Editing a nanobody against a bacterial lysozyme inhibitor domain

The target was a bacterial protein containing a C-type lysozyme inhibitor domain. The site considered here was a stretch of strands and adjoining loops, with a mixture of charged, polar and hydrophobic side chains.

Target sequence: MKKFLVSSLAAFAAVAMLSGCHAHKSESANKAQITKSEAEVIKFTGVNDPKYVVRLSSTDKFNTAVLEDSKGHKINLKNAVTASGVRLANDDIGTEITFKRGEGILNLAKGGEDIFLRYDE

Starting nanobody (VHH) sequence: QVQLVEYGGGSVQAGGYLRLSCVASGSNLSFYTMGWYRQAPGKERELVASINFFRDTNYADSVKGRFTISRDNAKNTVYLQMNSLKPEDTAVYYCAAQPQRRSPYLYWGQGTQVTVSS

Modelled complex:
């Protein structure tokens, strides 16, 4: 799985060796900043339409993710049960994506056609 | 619309091997889940092996370790390598294609006979 960092960690050198204060506070600030600046992004392209692009981003190791495509869809997804690879779904609207080994299949809605994707892993 | 044609059937002695191929026309198989089924006289048709878009495979227990399904998407062809053949593998073998993950129907080939003699 190929990852793109959205932004680099700023050098918060605020972690003094001060016990107590504020290692906890510094860790929380760094964690929040790291989480915001370390979004994992997978970029997919359409197998049948190379101009079709899908970006899948997550800040929690794909327990949840946001799917955005080049046609203006923006859909929140959650990790879902699968026999193989990674599956993310939105059960309310029927969007799902499953991906493994540089290949993916996206359905945008229940009963929709399979959209075949590729990505660099 | 999709046409599937099986090749490579024939007669062999037990312990032998055969390689079946299923060549498709009318559509690109690369996206389909493909399967091999078989039907012996007086028995129901059963799944032997399947391979999906991700190349995940599934096998009937009776053939695990002896049969291998594979696909060559450039040739629009699916293969079944059958090793260590037994008389109980004697059947008509059918190639099948599932066009969508949730499609309730399959496209079928006409079948090819495999006969394994003692």
């Amino acid at each position: 799985m190929k990852k793109f960092l959205v932004s680099s960690l700023a050098a918060f050198a605020a972690v003094a060796m001060l016990s107590g204060c504020h290692a906890h506070k510094s860790e929380s600030a760094n964690k929040a900043q790291i989480t915001k600046s370390e979004a994992e992004v997978i970029k997919f392209t359409g197998v049948n339409d190379p101009k079709y692009v899908v970006r899948l981003s997550s800040t929690d190791k794909f327990n949840t993710a946001v799917l955005e495509d080049s046609k203006g869809h923006k859909i929140n997804l959650k990790n879902a049960v699968t026999a193989s690879g990674v599956r993310l779904a939105n059960d309310d609207i029927g969007t799902e994506i499953t991906f493994k080994r540089g290949e993916g299949i996206l359905n945008l809605a229940k009963g929709g056609e399979d959209i075949f994707l590729r990505y660099d892993e | 619309q999709v046409q599937l044609v099986e090749y490579g059937g024939g007669s062999v002695q037990a312990g032998g091997y055969l390689r079946l191929s299923c060549v498709a026309s009318g559509s690109n198989l690369s996206f389909y889940t493909m399967g091999w089924y078989r039907q012996a006289p007086g028995k129901e048709r059963e799944l032997v092996a399947s391979i999906n878009f991700f190349r995940d495979t599934n096998y009937a227990d009776s053939v695990k370790g002896r049969f291998t399904i594979s696909r060559d998407n450039a040739k629009n062809t699916v293969y079944l390598q059958m090793n260590s053949l037994k008389p109980e593998d004697t059947a008509v073998y059918y190639c099948a294609a599932q066009p969508q993950r949730r499609s309730p129907y399959l496209y079928w080939g006409q079948g090819t006979q495999v006969t394994v003699s003692s």

Residues are numbered sequentially along each chain, not by an antibody scheme. All structures and effects on binding were computed, reflecting a model's assessment of the interface rather than any measurement. Each round edited the baseline, the best design so far, and was compared with it. The first baseline was the starting nanobody, which the model could not place reliably on the target.

Round 1 introduced p.Phe53Leu/p.Phe54Tyr in CDR2 and was predicted to impair binding. One aromatic ring became aliphatic and its neighbour gained a hydroxyl, but the placement stayed uncertain, so no contact could explain the decline.

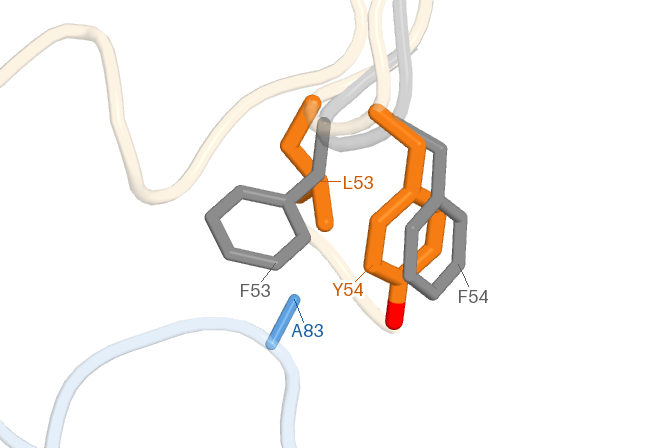
Overlay of p.Phe53Leu/p.Phe54Tyr with target Ala83, showing old side chains in gray, new ones in orange and target residues in blue. Only one of the repeated predictions is pictured each time, with dashes for its possible hydrogen bonds; the description keeps to bonds found in a majority of the models.

In round 2, p.Phe31His/p.Arg102Glu made the nanobody less likely to bind, by the model. CDR1 became more polar and a charge in CDR3 was reversed, without a dependable complex emerging.

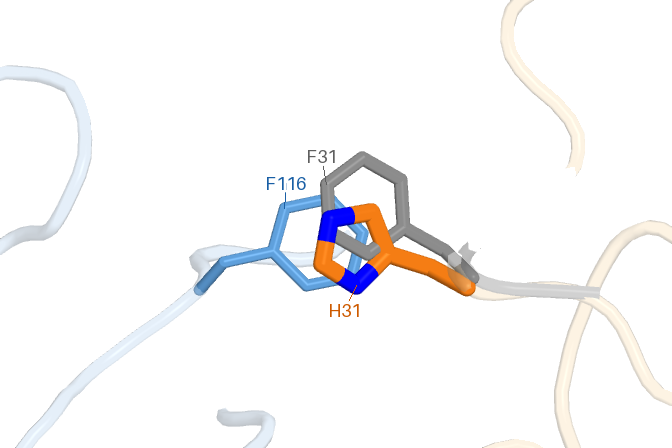
Overlay of p.Phe31His with target Phe116.

Round 3 tested p.Arg101Tyr/p.Arg102His, which lowered the predicted likelihood of binding. Replacing both CDR3 arginines with rings removed positive charge but kept bulk, and the binding mode remained unresolved.

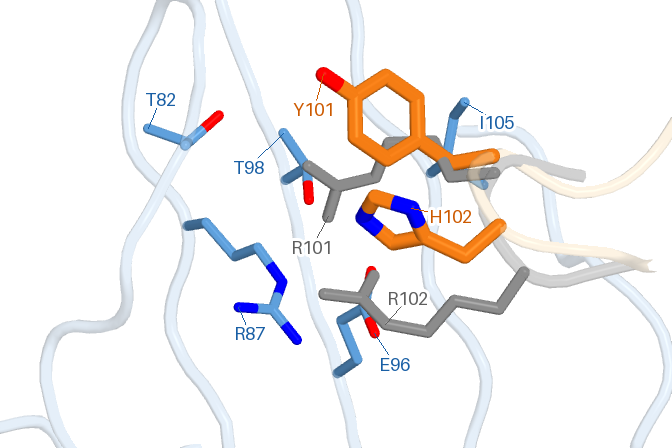
Overlay of p.Arg101Tyr/p.Arg102His with target Thr82, Arg87, Glu96, Thr98 and Ile105.

The edits of round 4, p.Phe53Trp/p.Arg55Tyr, were predicted to weaken binding. The added aromatic surface in CDR2 found no reliable seat on the target.

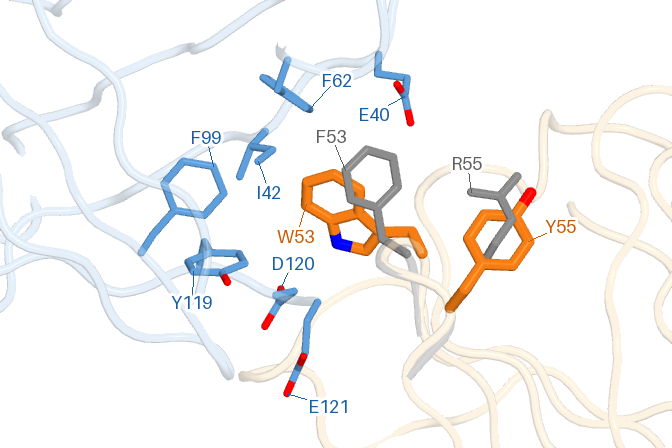
Overlay of p.Phe53Trp/p.Arg55Tyr with target residues including Ile42, Phe62, Phe99 and Tyr119.

With p.Phe53His/p.Phe54His/p.Gln100Lys/p.Arg102Asn, round 5 was less likely to bind, by the model. CDR2 lost hydrophobic character and a positive charge moved along CDR3, but there were again no trustworthy contacts to interpret.

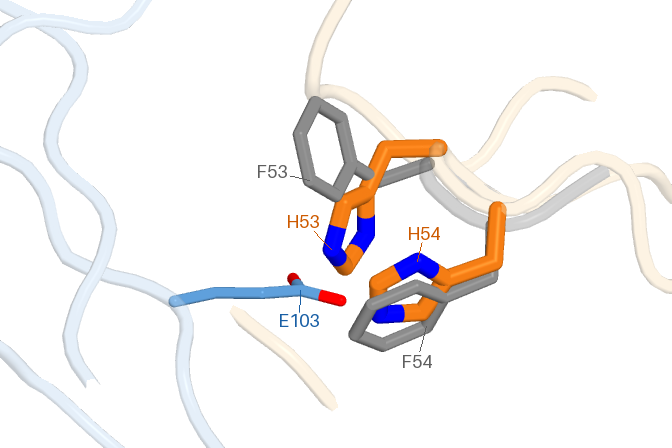
Overlay of p.Phe53His/p.Phe54His with target Glu103.

Round 6 combined p.Phe53Tyr/p.Phe54Leu/p.Asp56Asn/p.Arg101His and was predicted to impair binding. Reshaping the CDR2 hydrophobic pair and removing a charge from each of CDR2 and CDR3 left the orientation in doubt. The starting nanobody remained the baseline.

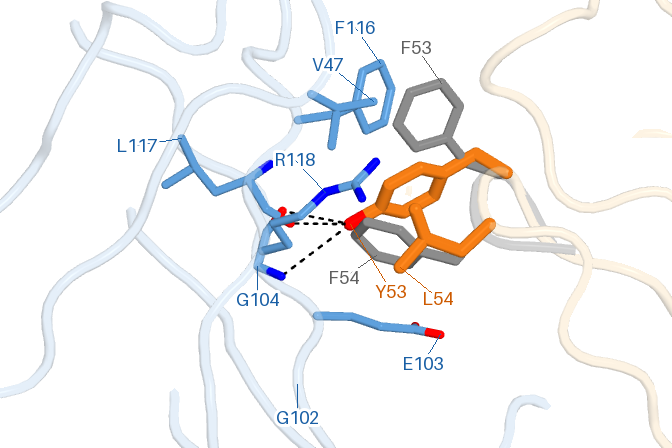
Overlay of p.Phe53Tyr/p.Phe54Leu with target residues including Val47, Glu103, Phe116 and Arg118.

Round 7 brought p.Arg101Ser/p.Pro104Leu to CDR3 and was predicted to improve binding. The model now placed the nanobody with confidence. Binder Ser101 hydrogen-bonded to target Asp114 through both backbone and side chain, whereas binder Leu104 made no consistent contact. A short hydroxyl side chain plausibly let the loop draw close to the carboxylate, although replacing the proline may also have freed the loop to adjust. This variant became the baseline.

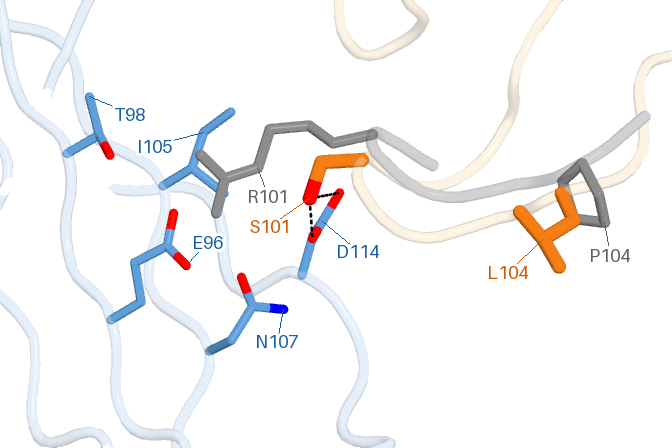
Close-up of p.Arg101Ser/p.Pro104Leu with target Glu96, Thr98, Ile105, Asn107 and Asp114.

In round 8, p.Asn28Ala/p.Leu29Ser/p.Phe53Val/p.Thr57Ala made the nanobody far more likely to bind, by the model. It docked differently. In CDR1, where positions 28 and 29 had made no stable contact, Ala28 grazed target Val47 and Asn48, and the Ser29 backbone hydrogen-bonded to Asn48. In CDR2, Phe53 had rested against target Glu103, Ile105 and Phe116, and Val53 kept only the two hydrophobic partners. Binder position 57 stayed clear of the target. Smaller side chains may have allowed a closer fit, though no single edit could be credited. All four were carried forward.

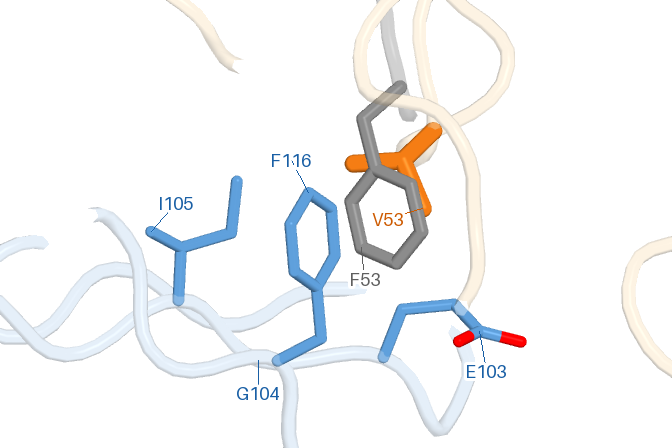
Close-up of p.Phe53Val with target Glu103, Gly104, Ile105 and Phe116.

Round 9 applied p.Ala28Asp/p.Tyr32Ser/p.Val53Ala/p.Arg102Ser, with a large predicted loss of binding. The model could no longer settle on a complex. In the baseline, binder Tyr32 and Val53 both lay against target Ile105, Val53 also met Phe116, and binder Arg102 met Gly111. Shortening all three probably removed too much packing, while the charge added at the peripheral position 28 had an unknown effect.

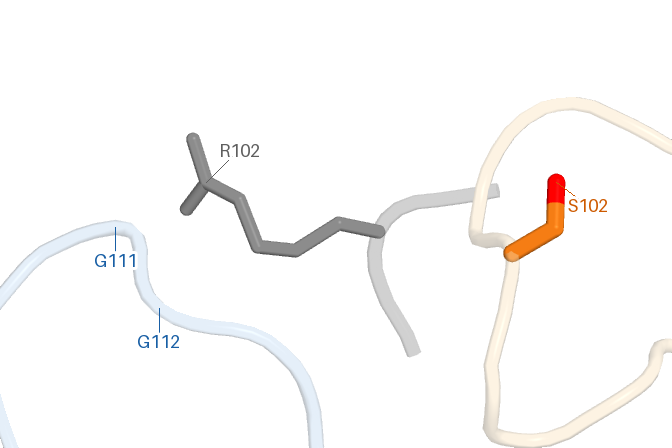
Overlay of p.Arg102Ser with target Gly111 and Gly112.

Round 10, p.Thr33Lys/p.Asn58Glu, was predicted to improve binding. Neither position, in CDR1 and CDR2 respectively, held a contact with the target before or after, so their own contacts did not explain the gain. The nanobody did shift on the target, suggesting an indirect effect. In this new baseline, binder Ser29 hydrogen-bonded further to target Asn48, binder Tyr32 reached Phe116, and binder Arg102 formed a salt bridge with Glu96.

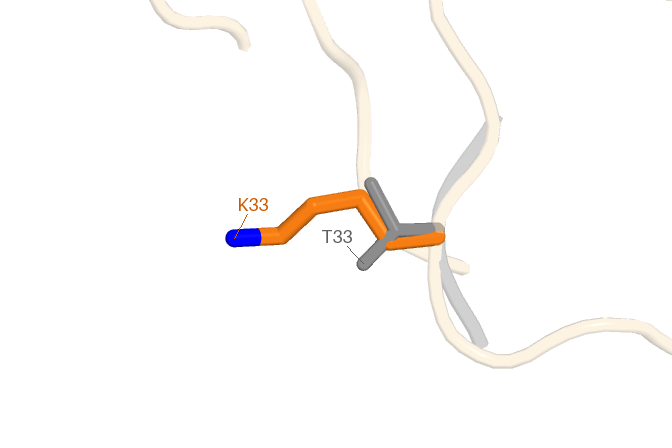
Close-up of p.Thr33Lys, with no target residue near enough to be drawn.

The round 11 variant, p.Ala28Tyr/p.Ser29Ile/p.Asp56Trp/p.Gln100Asn, was much less likely to bind, by the model. Its placement was unreliable. Binder Asp56 had hydrogen-bonded to target Ser84 and paired with target Lys100, a dual role that a bulky, neutral tryptophan could not reproduce. Isoleucine removed the Ser29 hydroxyl beside target Asn48, tyrosine added bulk next to it, and asparagine shortened the amide that had reached target Asp114. Any of these could have contributed.

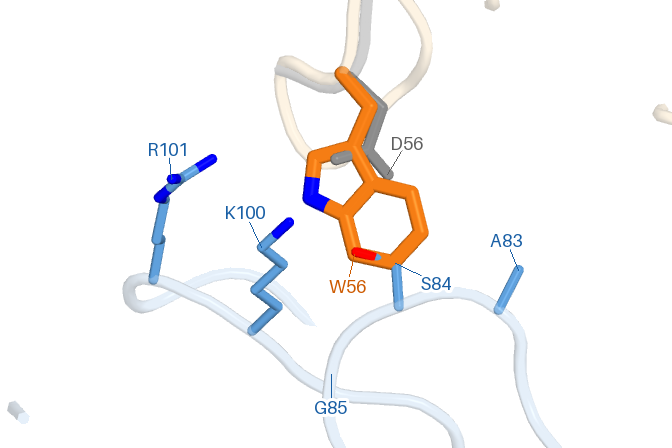
Overlay of p.Asp56Trp with target Ala83, Ser84, Gly85, Lys100 and Arg101.

Round 12 made p.Tyr32Asp/p.Arg55Asp/p.Asp56Leu/p.Gln100Leu and was predicted to impair binding severely. No credible docking survived. Binder Arg55 had formed a salt bridge with target Glu103 and a hydrogen bond to the backbone of target Arg101, so aspartate would be expected to turn attraction into repulsion. The other aspartate replaced a ring lying on target Ile105 and Phe116, and the leucines could not supply the polar interactions of binder Asp56 and Gln100.

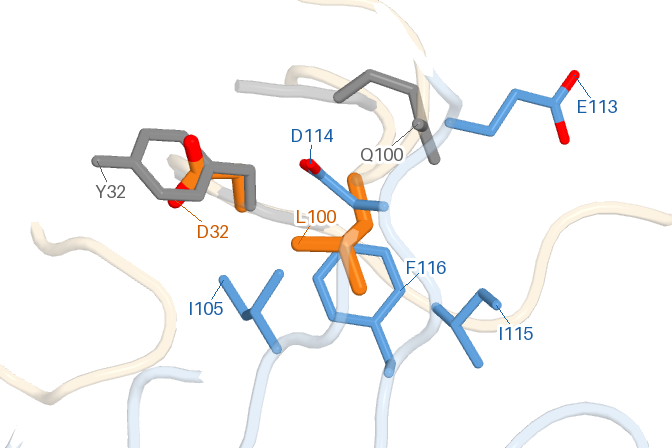
Overlay of p.Tyr32Asp/p.Gln100Leu with target Ile105, Glu113, Asp114, Ile115 and Phe116.

For round 13, p.Phe31Val/p.Gln100Arg, predicted binding fell sharply. Binder Val31 only brushed target Phe116, as Phe31 had. Binder Gln100 had lain against target Asp114 and hydrogen-bonded to its backbone, whereas Arg100 bonded to the Gly112 backbone and formed a salt bridge with Glu113. Binder Arg102 moved from target Gly111 to Asn107, and framework Asn73 lost its packing against target Glu103. The new salt bridge apparently did not compensate for this rearrangement, though the lost ring at position 31 may also have mattered.

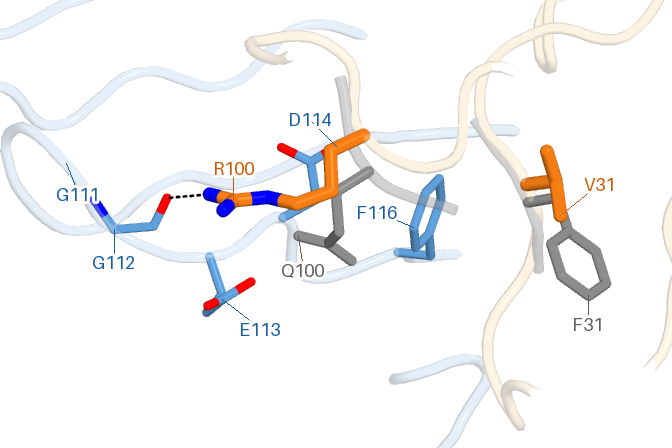
Close-up of p.Phe31Val/p.Gln100Arg with target Gly111, Gly112, Glu113, Asp114 and Phe116.

In round 14, p.Ser30Asp/p.Arg102Met left the nanobody far less likely to bind, by the model. Binder Ser30 had sat against target Phe116, but Asp30 made only glancing contact with it and Asn48, as might be expected of a carboxylate beside a hydrophobic ring. Binder Met102 still met target Gly111 but could not keep the salt bridge to Glu96, suggesting that length alone was insufficient there. Binder Asn73 again lost its packing on target Glu103.

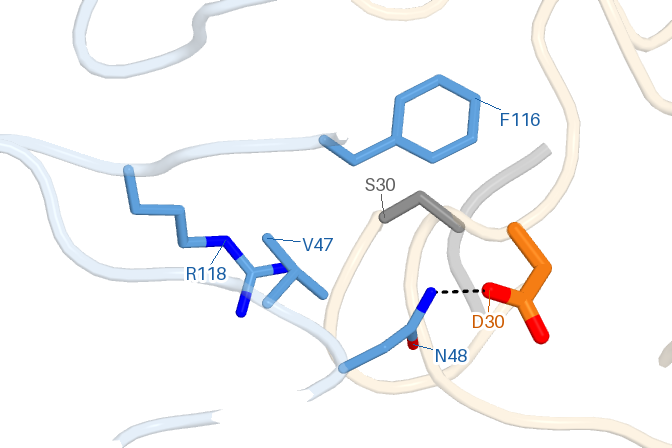
Close-up of p.Ser30Asp with target Val47, Asn48, Phe116 and Arg118.

Round 15 introduced p.Ala28Pro/p.Phe31Asn/p.Arg55Pro/p.Ser101Pro, and the predicted impairment was large. The binding mode became uncertain. Binder positions 28 and 31 had touched the target only lightly, but Arg55 had engaged target Arg101 and Glu103, and Ser101 had held target Asp114. Proline offers no charge, hydroxyl or backbone amide hydrogen, and placing one in each CDR may also have distorted the loops.

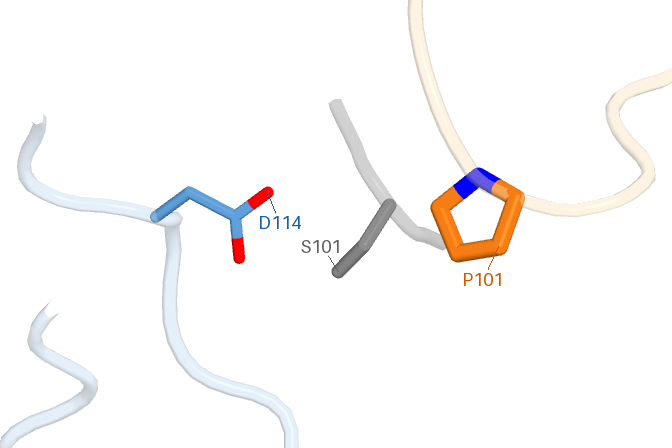
Overlay of p.Ser101Pro with target Asp114.

The model judged round 16, p.Phe31Gln/p.Ser101Gly, much less likely to bind. It found no dependable placement. Glycine removed the hydroxyl that had bonded to target Asp114 and probably loosened CDR3, so smallness alone seemed inadequate at binder position 101. Binder Phe31, despite its marginal contact with target Phe116, may also have been supporting CDR1.

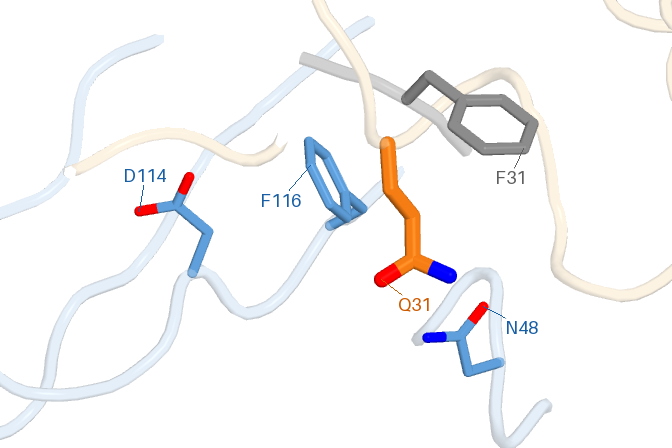
Overlay of p.Phe31Gln with target Asn48, Asp114 and Phe116.

Round 17 tried p.Tyr32His/p.Phe54Asn/p.Gln100Lys/p.Arg102Ser and was predicted to impair binding greatly. The complex was again unresolved. Binder Phe54 had spread across target Thr98, Phe99, Lys100, Glu103, Gly104 and Ile105, a surface that a small polar asparagine was unlikely to cover. The remaining edits altered the binder's ring on target Ile105 and Phe116, its amide at Asp114 and its charge at Glu96, so the cause could not be isolated.

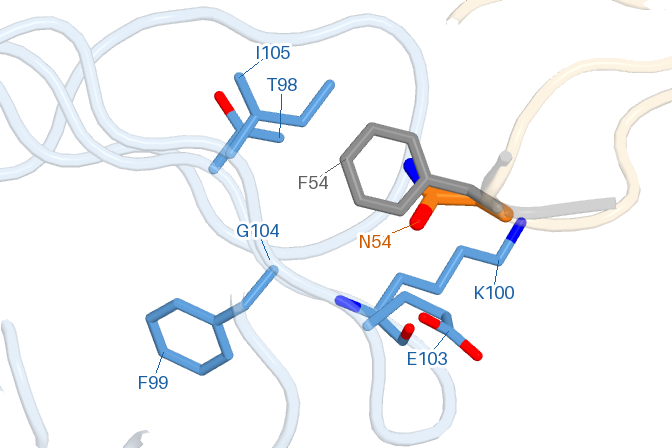
Overlay of p.Phe54Asn with target Thr98, Phe99, Lys100, Glu103, Gly104 and Ile105.

Round 18 swapped neighbouring CDR3 residues through p.Gln100Ser/p.Ser101Gln and was predicted to impair binding. Binder Ser100 still touched target Asp114 but no longer hydrogen-bonded to its backbone. Binder Gln101 kept the backbone bond to Asp114 and gained packing on target Ile105, but lost the bond made by the serine side chain. Each polar group evidently needed the appropriate reach.

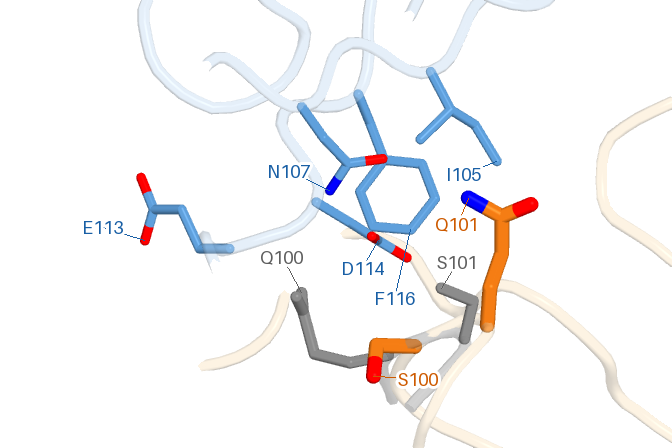
Close-up of p.Gln100Ser/p.Ser101Gln with target Ile105, Asn107, Glu113, Asp114 and Phe116.

The best design was therefore that of round 10, which also carried the edits of rounds 7 and 8. It had a confidently modelled interface and was far more likely to bind than the starting nanobody, by the model.

Final nanobody sequence: QVQLVEYGGGSVQAGGYLRLSCVASGSASSFYKMGWYRQAPGKERELVASINVFRDAEYADSVKGRFTISRDNAKNTVYLQMNSLKPEDTAVYYCAAQPQSRSLYLYWGQGTQVTVSS

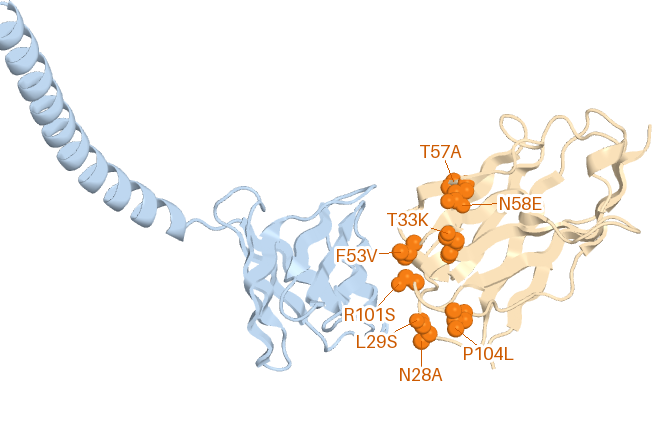
The final complex, with the target in pale blue, the binder in pale orange and side chains differing from the start as orange spheres.

Because edits always came in groups, the preferences of individual positions remained inferences. At the centre of the interface, the predictions favored hydrophobic cover for target Ile105 and Phe116, supplied by an aromatic Tyr32 and a compact Val53, with a small, neutral Ser30 beside Phe116. They favored a broad ring, binder Phe54, across the neighbouring target strands.

Around this centre, the predictions favored polar groups of matching length and charge. Target Asp114 was held by the amide of binder Gln100 and the hydroxyl and backbone of Ser101, and target Asn48 by binder Ser29. Positive side chains at binder positions 55 and 102 met target Glu103 and Glu96, while the negative binder Asp56 met target Lys100 and Ser84. Framework Asn73 added hydrogen bonds to target Glu103 and Arg118. Binder Lys33 and Glu58 were favored as a pair despite making no steady contact.

The predictions argued against stripping the central packing, placing acidic residues beside target Phe116, removing or reversing the paired charges, and adding prolines at contact positions. They also favored keeping binder Phe31 and leaving the lengths of Gln100 and Ser101 unchanged, even where a replacement offered a new contact.